Designing a minibinder against POP5

The target was ribonuclease P/MRP protein subunit POP5 from Chalcidoidea.

Target sequence: MVRYKNRYITIQVSSKKEKFANKPLNLKPQAVHEAIQKKVLEMYGDYGIAAIKAGFSAKYCNAHTRIALIKIRHGPHMFLLKALPKINDVGGNHVNVKIMYIGATMKHCFIFIKNYQREKLQSMWKEMKNDNERKELEKALMTMDPAMKDLL

Starting binder: MSLEEYIEMLEDMLATLESMMRNVEGNMEAMAPSDHELEGFLMGEMAQYARLARIVRRFIKNNKAELAARQ

The two are predicted to dock like this:
Amino acid sequence: MVRYKNRYITIQVSSKKEKFANKPLNLKPQAVHEAIQKKVLEMYGDYGIAAIKAGFSAKYCNAHTRIALIKIRHGPHMFLLKALPKINDVGGNHVNVKIMYIGATMKHCFIFIKNYQREKLQSMWKEMKNDNERKELEKALMTMDPAMKDLL
Amino acid sequence: MSLEEYIEMLEDMLATLESMMRNVEGNMEAMAPSDHELEGFLMGEMAQYARLARIVRRFIKNNKAELAARQ
């Protein structure tokens, strides 16, 4: 049996309107998939579309973080590395697309996303002025599953 | 930071935690059904974020009560 190598590309999509860049964006897998196909067609024509077709899917779209996960075969993923930053429209929204991480496994991407969100959470609780409330959150986090820390 | 601004920061923290829970849900939907080790790990993460979210909701409730008492 031939096993195909995959790459998992973690992207963040943000509105080009700076005031709304950090606001939730209704991000659907189909819209992400279509935007990528459109840009690959524009840049590389039918050759690029044929190269990425097998094993290409948009997964995990979260409106609040605006993060999406792209599964693609190793090799053809090179087309996406060039195309993704040039996408200007997803689902009718004017956007910037940033590549955040490229992983060989879903596990590595889950670790990256978790760490990204943890850093945002940490920055917020550094601003907590109520010392008792801050200590309670820190205590709750420190008593949680250590295996989550070891995935880094 | 005013109490009102503090409450807004806590609400933002809650939204972030809720987004982390939705991320776990999305990850579980994308994973192979037979990957019981990954499923168990993601269930643990969900429980962690849910616990933190409950704590932050209590902070928001308490601080809103304090704000109302000052007025």
């Amino acid at each position: 049996m031939v096993r195909y190598k995959n790459r998992y590309i973690t992207i963040q999509v943000s509105s080009k309107k700076e005031k709304f860049a950090n606001k939730p964006l209704n991000l659907k897998p189909q819209a992400v998939h279509e935007a990528i196909q459109k840009k690959v067609l524009e840049m590389y024509g039918d050759y690029g579309i044929a190269a990425i077709k097998a094993g290409f899917s948009a997964k995990y779209c979260n409106a609040h973080t605006r993060i999406a996960l792209i599964k693609i075969r190793h090799g053809p993923h090179m087309f996406l590395l060039k195309a993704l930053p040039k996408i200007n429209d997803v689902g009718g929204n004017h956007v910037n697309v940033k590549i955040m991480y490229i992983g060989a496994t879903m596990k590595h991407c889950f670790i990256f996303i978790k760490n990204y969100q943890r850093e945002k959470l940490q920055s917020m609780w550094k601003e907590m002025k109520n010392d008792n409330e801050r200590k309670e959150l820190e205590k709750a986090l420190m008593t949680m599953d250590p295996a989550m820390k070891d995935l880094l | 930071m005013s109490l009102e601004e503090y409450i807004e920061m806590l609400e933002d923290m809650l939204a972030t935690l809720e987004s982390m829970m939705r991320n776990v849900e999305g990850n579980m939907e994308a994973m192979a059904p037979s990957d019981h080790e990954l499923e168990g790990f993601l269930m643990g993460e969900m429980a962690q974020y849910a616990r933190l979210a409950r704590i932050v909701r209590r902070f928001i409730k308490n601080n809103k009560a304090e704000l109302a008492a000052r007025q």

Every structure and binding outcome here was predicted, and nothing was measured.

The first mutant, R51→V with L52→V on the binder's second helix, gave a predicted loss in affinity. V51 still touched the target's M144 but lacked arginine's hydrogen bond to T143, while V52 left M144 for L137 and L141. Either shortening could have been responsible, and the starting binder remained the best design so far.

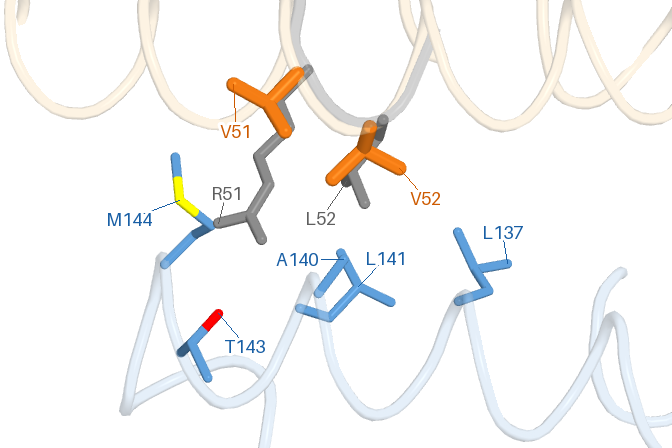
R51→V and L52→V near the target's L137, L141, T143 and M144, with old side chains gray, new ones orange and target residues blue. These views use one predicted model apiece and draw its polar contacts as dashes; a bond that most other predictions lack is treated as absent in the text.

The expected effect of T16→E with F59→Y was detrimental. On the first helix, E16 traded the target's M124 for a hydrogen bond to H64 and a salt bridge with K120. Y59 kept phenylalanine's packing and added hydrogen bonds to E133 and E136. But the binder shifted, and its M9 and D12 also left M124, perhaps outweighing the polar gains.

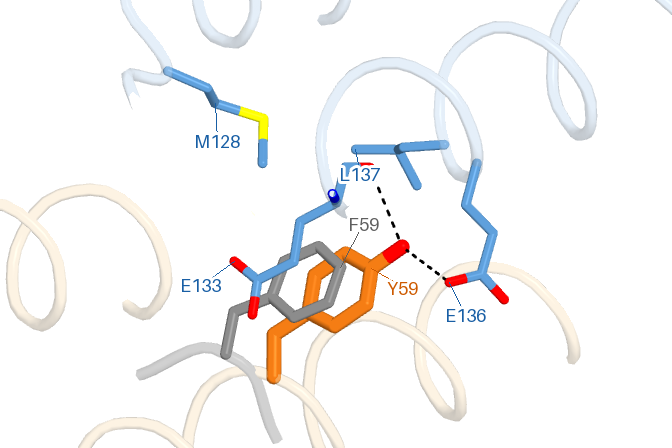
F59→Y beside the target's M128, E133, E136 and L137.

With T16→M alone, the target was predicted to be held about as tightly as before. The longer side chain lay against the target's Q117, K120 and L121 instead of M124, which the binder's M9 and D12 also lost. Gains and losses may have cancelled, and threonine stayed.

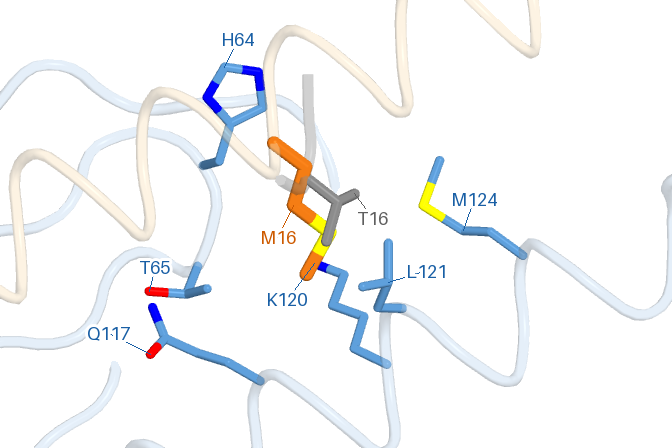
T16→M among the target's Q117, K120, L121 and M124.

The mutant combining R51→V and V56→L was expected to bind less avidly than the best design so far. V51 had no lasting hold on the target, and the larger L56 merely touched L137, as valine had. Both mutants lacking R51 had fared poorly, though neither isolated that substitution.

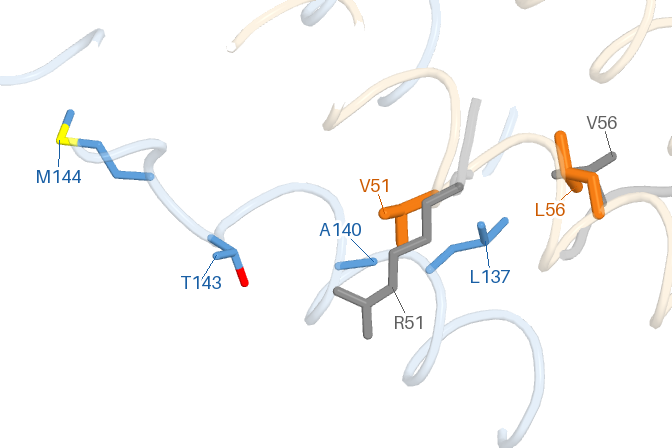
R51→V and V56→L near the target's L137, T143 and M144.

M20→I with N23→H brought a computed drop in affinity. I20 met the target's Q117, as methionine had. H23 kept asparagine's hydrogen bond to Y60 and lay against N62 and I113, but gave up the bond to Q117. That loss may have mattered, as may the binder's R51 releasing T143.

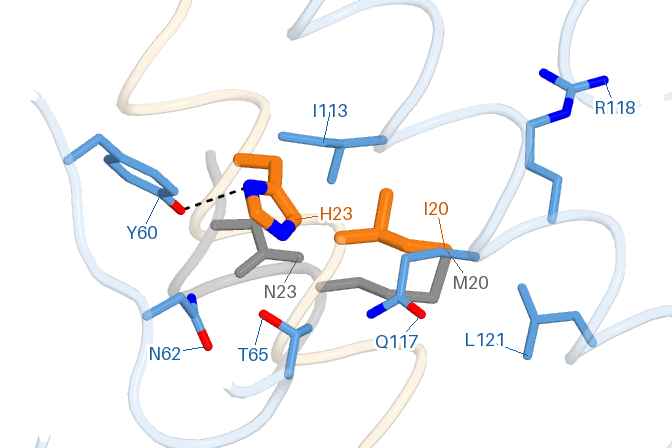
M20→I and N23→H near the target's Y60, N62, I113 and Q117.

For E45→I with F59→A, the modelled effect was severely detrimental. The binder could no longer be placed reliably, so the new contacts were unknown. E45 had rested on the target's M148, and F59 on M128, E133, E136 and L137. Removing that broad ring was a plausible cause, though the substitutions were not separated.

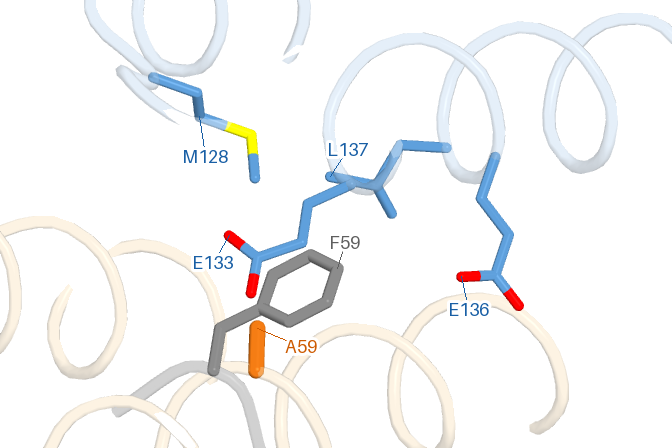
F59→A with the target's M128, E133, E136 and L137.

Adopting D12→E and N23→S was predicted to loosen the binder's hold. E12 stayed on the target's M124, but S23 lost asparagine's hydrogen bonds to Y60 and Q117 and only grazed the surface. Serine was probably too short to bridge those partners.

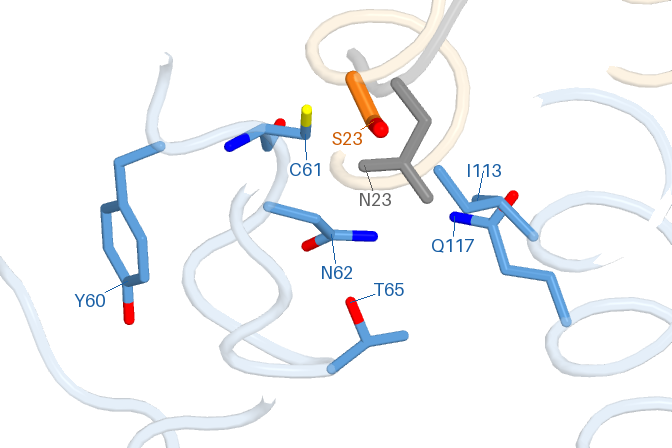
N23→S near the target's Y60, C61, N62 and Q117.

The F41→L mutant was expected to bind less avidly. On the second helix, phenylalanine had covered the target's M148 and L151, whereas leucine made no persistent contact. The smaller side chain may have left that hydrophobic patch exposed, although the binder's N23 also lost its bond to Y60.

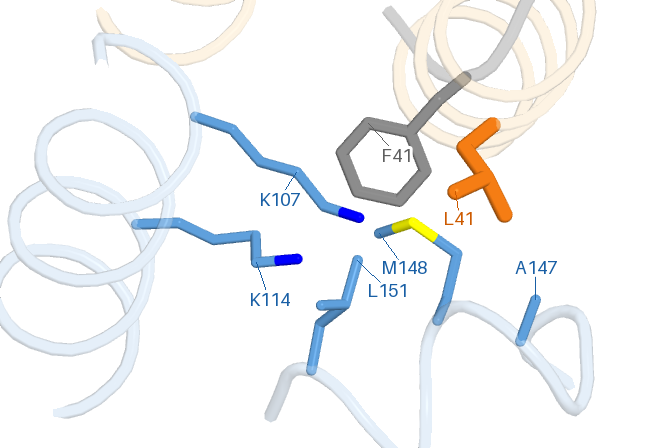
F41→L near the target's M148 and L151.

Y49→Q also gave a predicted loss in affinity. Tyrosine had only brushed the target's K114 and M148, and glutamine only brushed M144. Across the binder, however, D12 left M124, while S19 and N23 lost hydrogen bonds to N62 and Y60. The ring may have helped seat the helices.

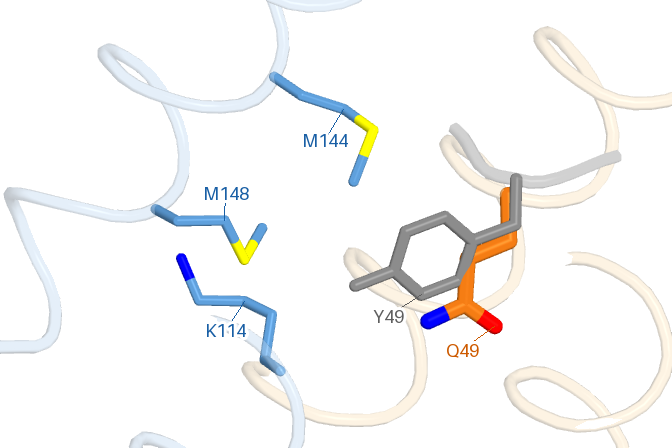
Y49→Q near the target's K114, M144 and M148.

The computed effect of N23→Y with Y49→D was unfavorable. Y23 replaced asparagine's hydrogen bonds with packing against the target's Y60, F110, I113 and Q117, while D49 lost even tyrosine's light touch. The binder's E45 gained a salt bridge with R118, but the added contacts apparently did not compensate.

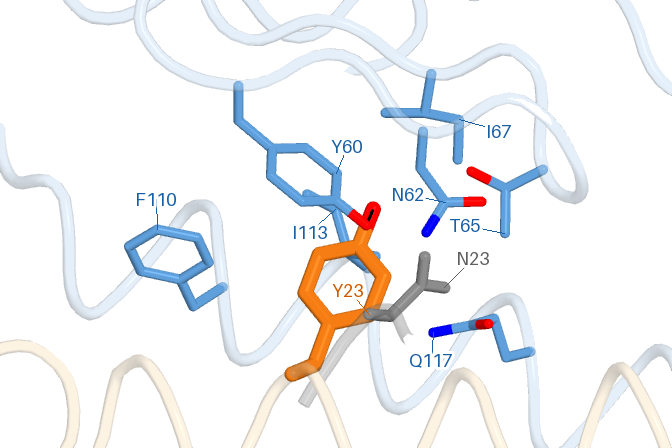
N23→Y among the target's Y60, F110, I113 and Q117.

With N23→W and G44→Q, the target was expected to be held more weakly. W23 gave up asparagine's hydrogen bonds to lie against the target's C61, F110 and I113. Where glycine had skimmed M148, Q44 bonded to D145. Meanwhile the first helix lost contacts with M124 and M128, suggesting that the added bulk disturbed its fit.

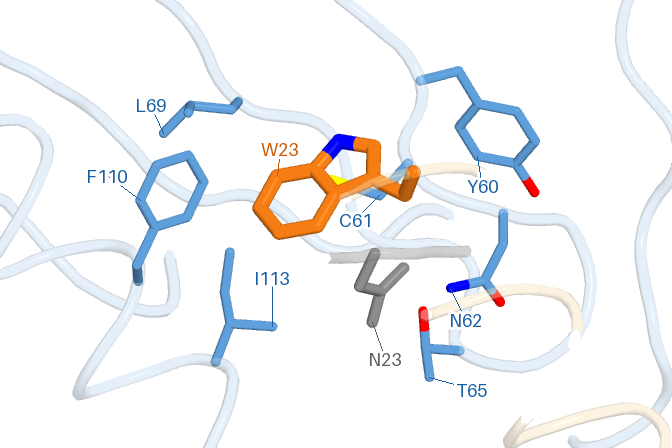
N23→W near the target's C61, F110 and I113.

The mutant carrying A30→I and E45→A was predicted to bind less avidly. I30 reached the target's K59 and M106, where alanine had only grazed M106, and A45 still touched M148. These contacts did not explain the decline. No substitution had yet been kept.

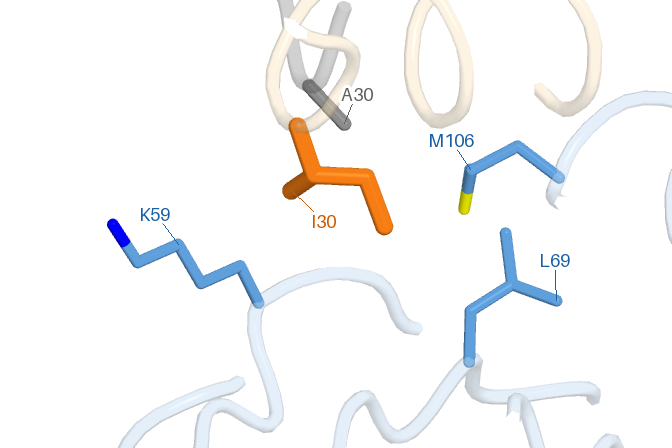
A30→I near the target's K59, L69 and M106.

F41→M with Q48→V gave a predicted gain in affinity. M41 lost phenylalanine's contacts with the target's M148 and L151, while V48 met M144 and M148, as glutamine had. A nonpolar valine may have suited those methionines better than an amide, but neither substitution was tested alone. Both were carried forward in the new best design so far.

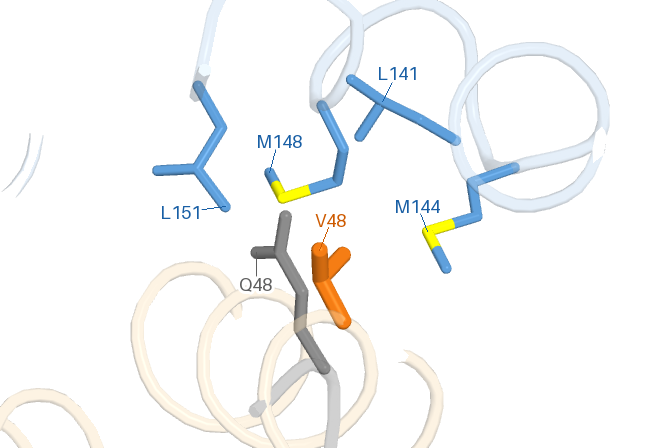
Q48→V among the target's L141, M144, M148 and L151.

On that background, the expected effect of F59→H was strongly detrimental. Histidine touched the target's E133 and L137 and formed a hydrogen bond to E136, but lost M128. The binder's A30 and V48 also left M106 and M148. A smaller, more polar ring seemed a poor replacement for phenylalanine's hydrophobic face.

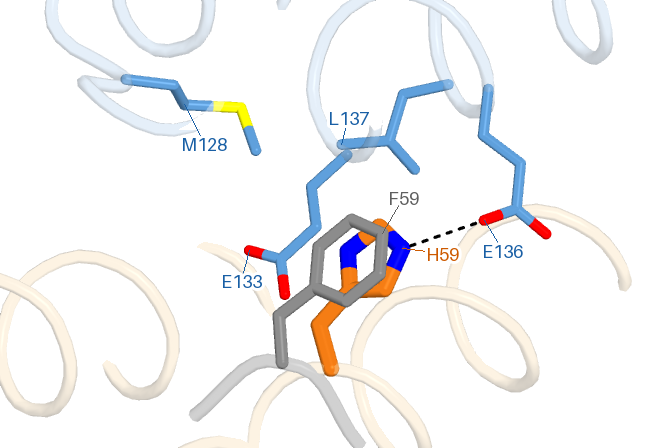
F59→H beside the target's M128, E133, E136 and L137.

With N63→L, late in the second helix, the target was predicted to be held more tightly. Leucine gave up a hydrogen bond to the target's E133 and scarcely touched it. Elsewhere, the binder's M1 and Y6 gained hydrogen bonds with K129, and R22 settled against Y60. The benefit was probably indirect, perhaps because leucine favors a helix more than asparagine does. This became the best design so far.

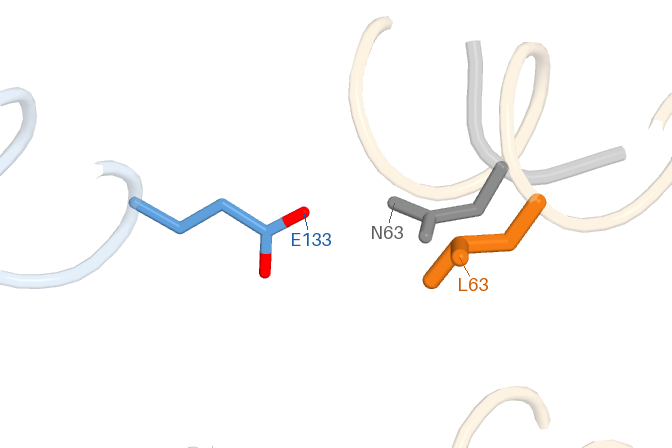
N63→L beside the target's E133.

The S34→D mutant was expected to bind about as well as the best design so far. Neither residue engaged the target from this binder loop, which probably explained the tolerance for a new charge. The binder's R22 lost Y60, and the substitution was not kept.

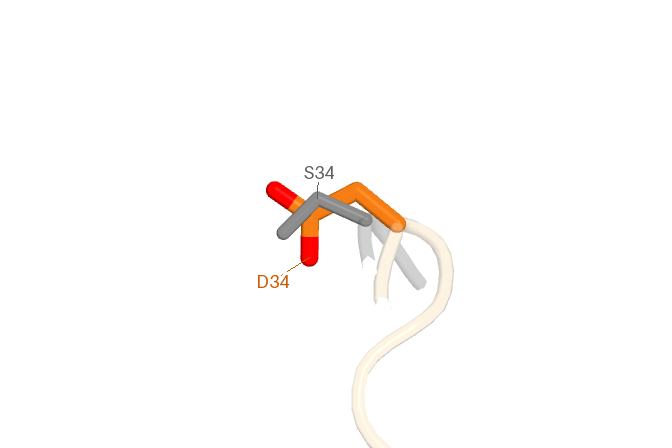
S34→D, with no target residue close enough to be drawn.

N27→S left predicted affinity essentially unchanged. On the first helix, serine touched the target's F110 just as asparagine had, suggesting that the amide was dispensable. The binder's M1 lost its bond to K129 and N23 left F110, without evident cost. Asparagine stayed.

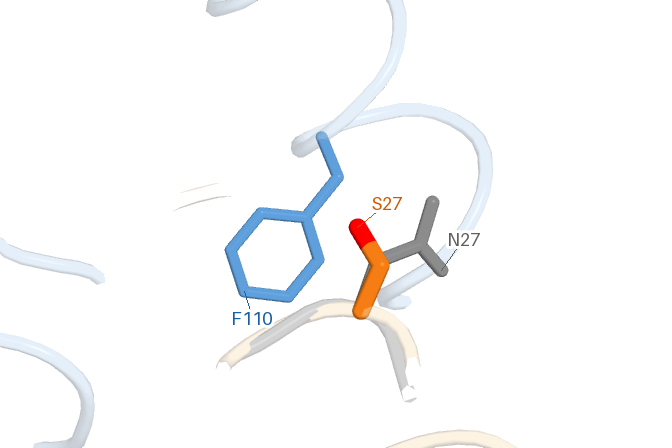
N27→S beside the target's F110.

For S19→Q, the computed effect was severely detrimental. Serine had formed hydrogen bonds to the target's N62 and Q117 and nestled against H64, whereas glutamine only grazed Q117 and K120. The binder's T16, R22 and N23 lost contacts too. The longer side chain probably could not fit this close polar site.

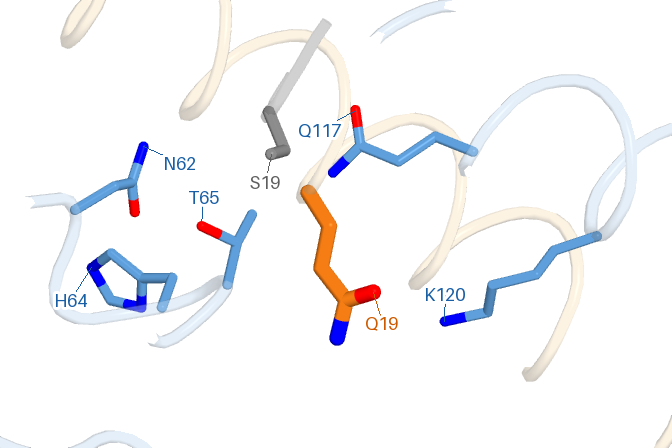
S19→Q near the target's N62, H64, Q117 and K120.

The best design overall therefore carried F41→M, Q48→V and N63→L. It had a confidently modelled interface and was predicted to bind far better than the starting binder.

Final binder: MSLEEYIEMLEDMLATLESMMRNVEGNMEAMAPSDHELEGMLMGEMAVYARLARIVRRFIKNLKAELAARQ

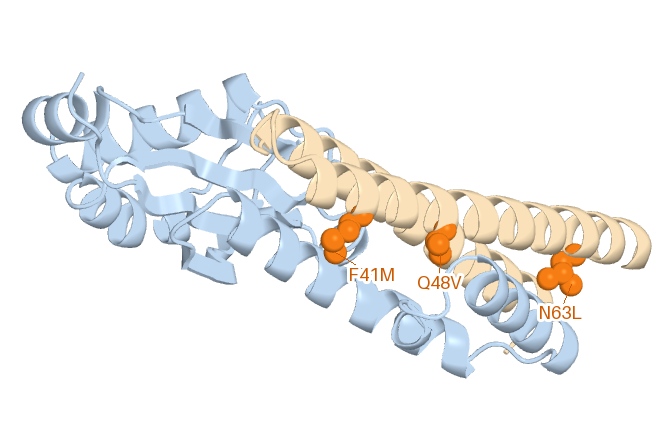
The final complex, with the target pale blue, the binder pale orange and side chains that differ from the start as orange spheres.

So what did this target want? The predictions favored hydrophobic coverage of its helices. The binder's Y6, M9, L10, M13 and L17 covered the stretch from L121 to M128, though none was varied. V48, Y49, L52, I55 and V56 lay along the target's L137, M144, M148 and L151, with R58 forming a salt bridge to E136.

The clearest preferences were phenylalanine at binder position 59, against the target's M128 and L137, and a small hydrogen-bonding serine at 19, beside N62 and Q117. The predictions also favored tyrosine at 49, leucine at 63, and methionine at 41 paired with valine at 48. N23 and R51 seemed worth keeping, although they were only replaced alongside other substitutions, while positions 16, 27 and 34 tolerated the single changes tried. They argued against lengthening residue 19, making 49 or 59 more polar, and assuming that an extra hydrogen bond would repay lost packing.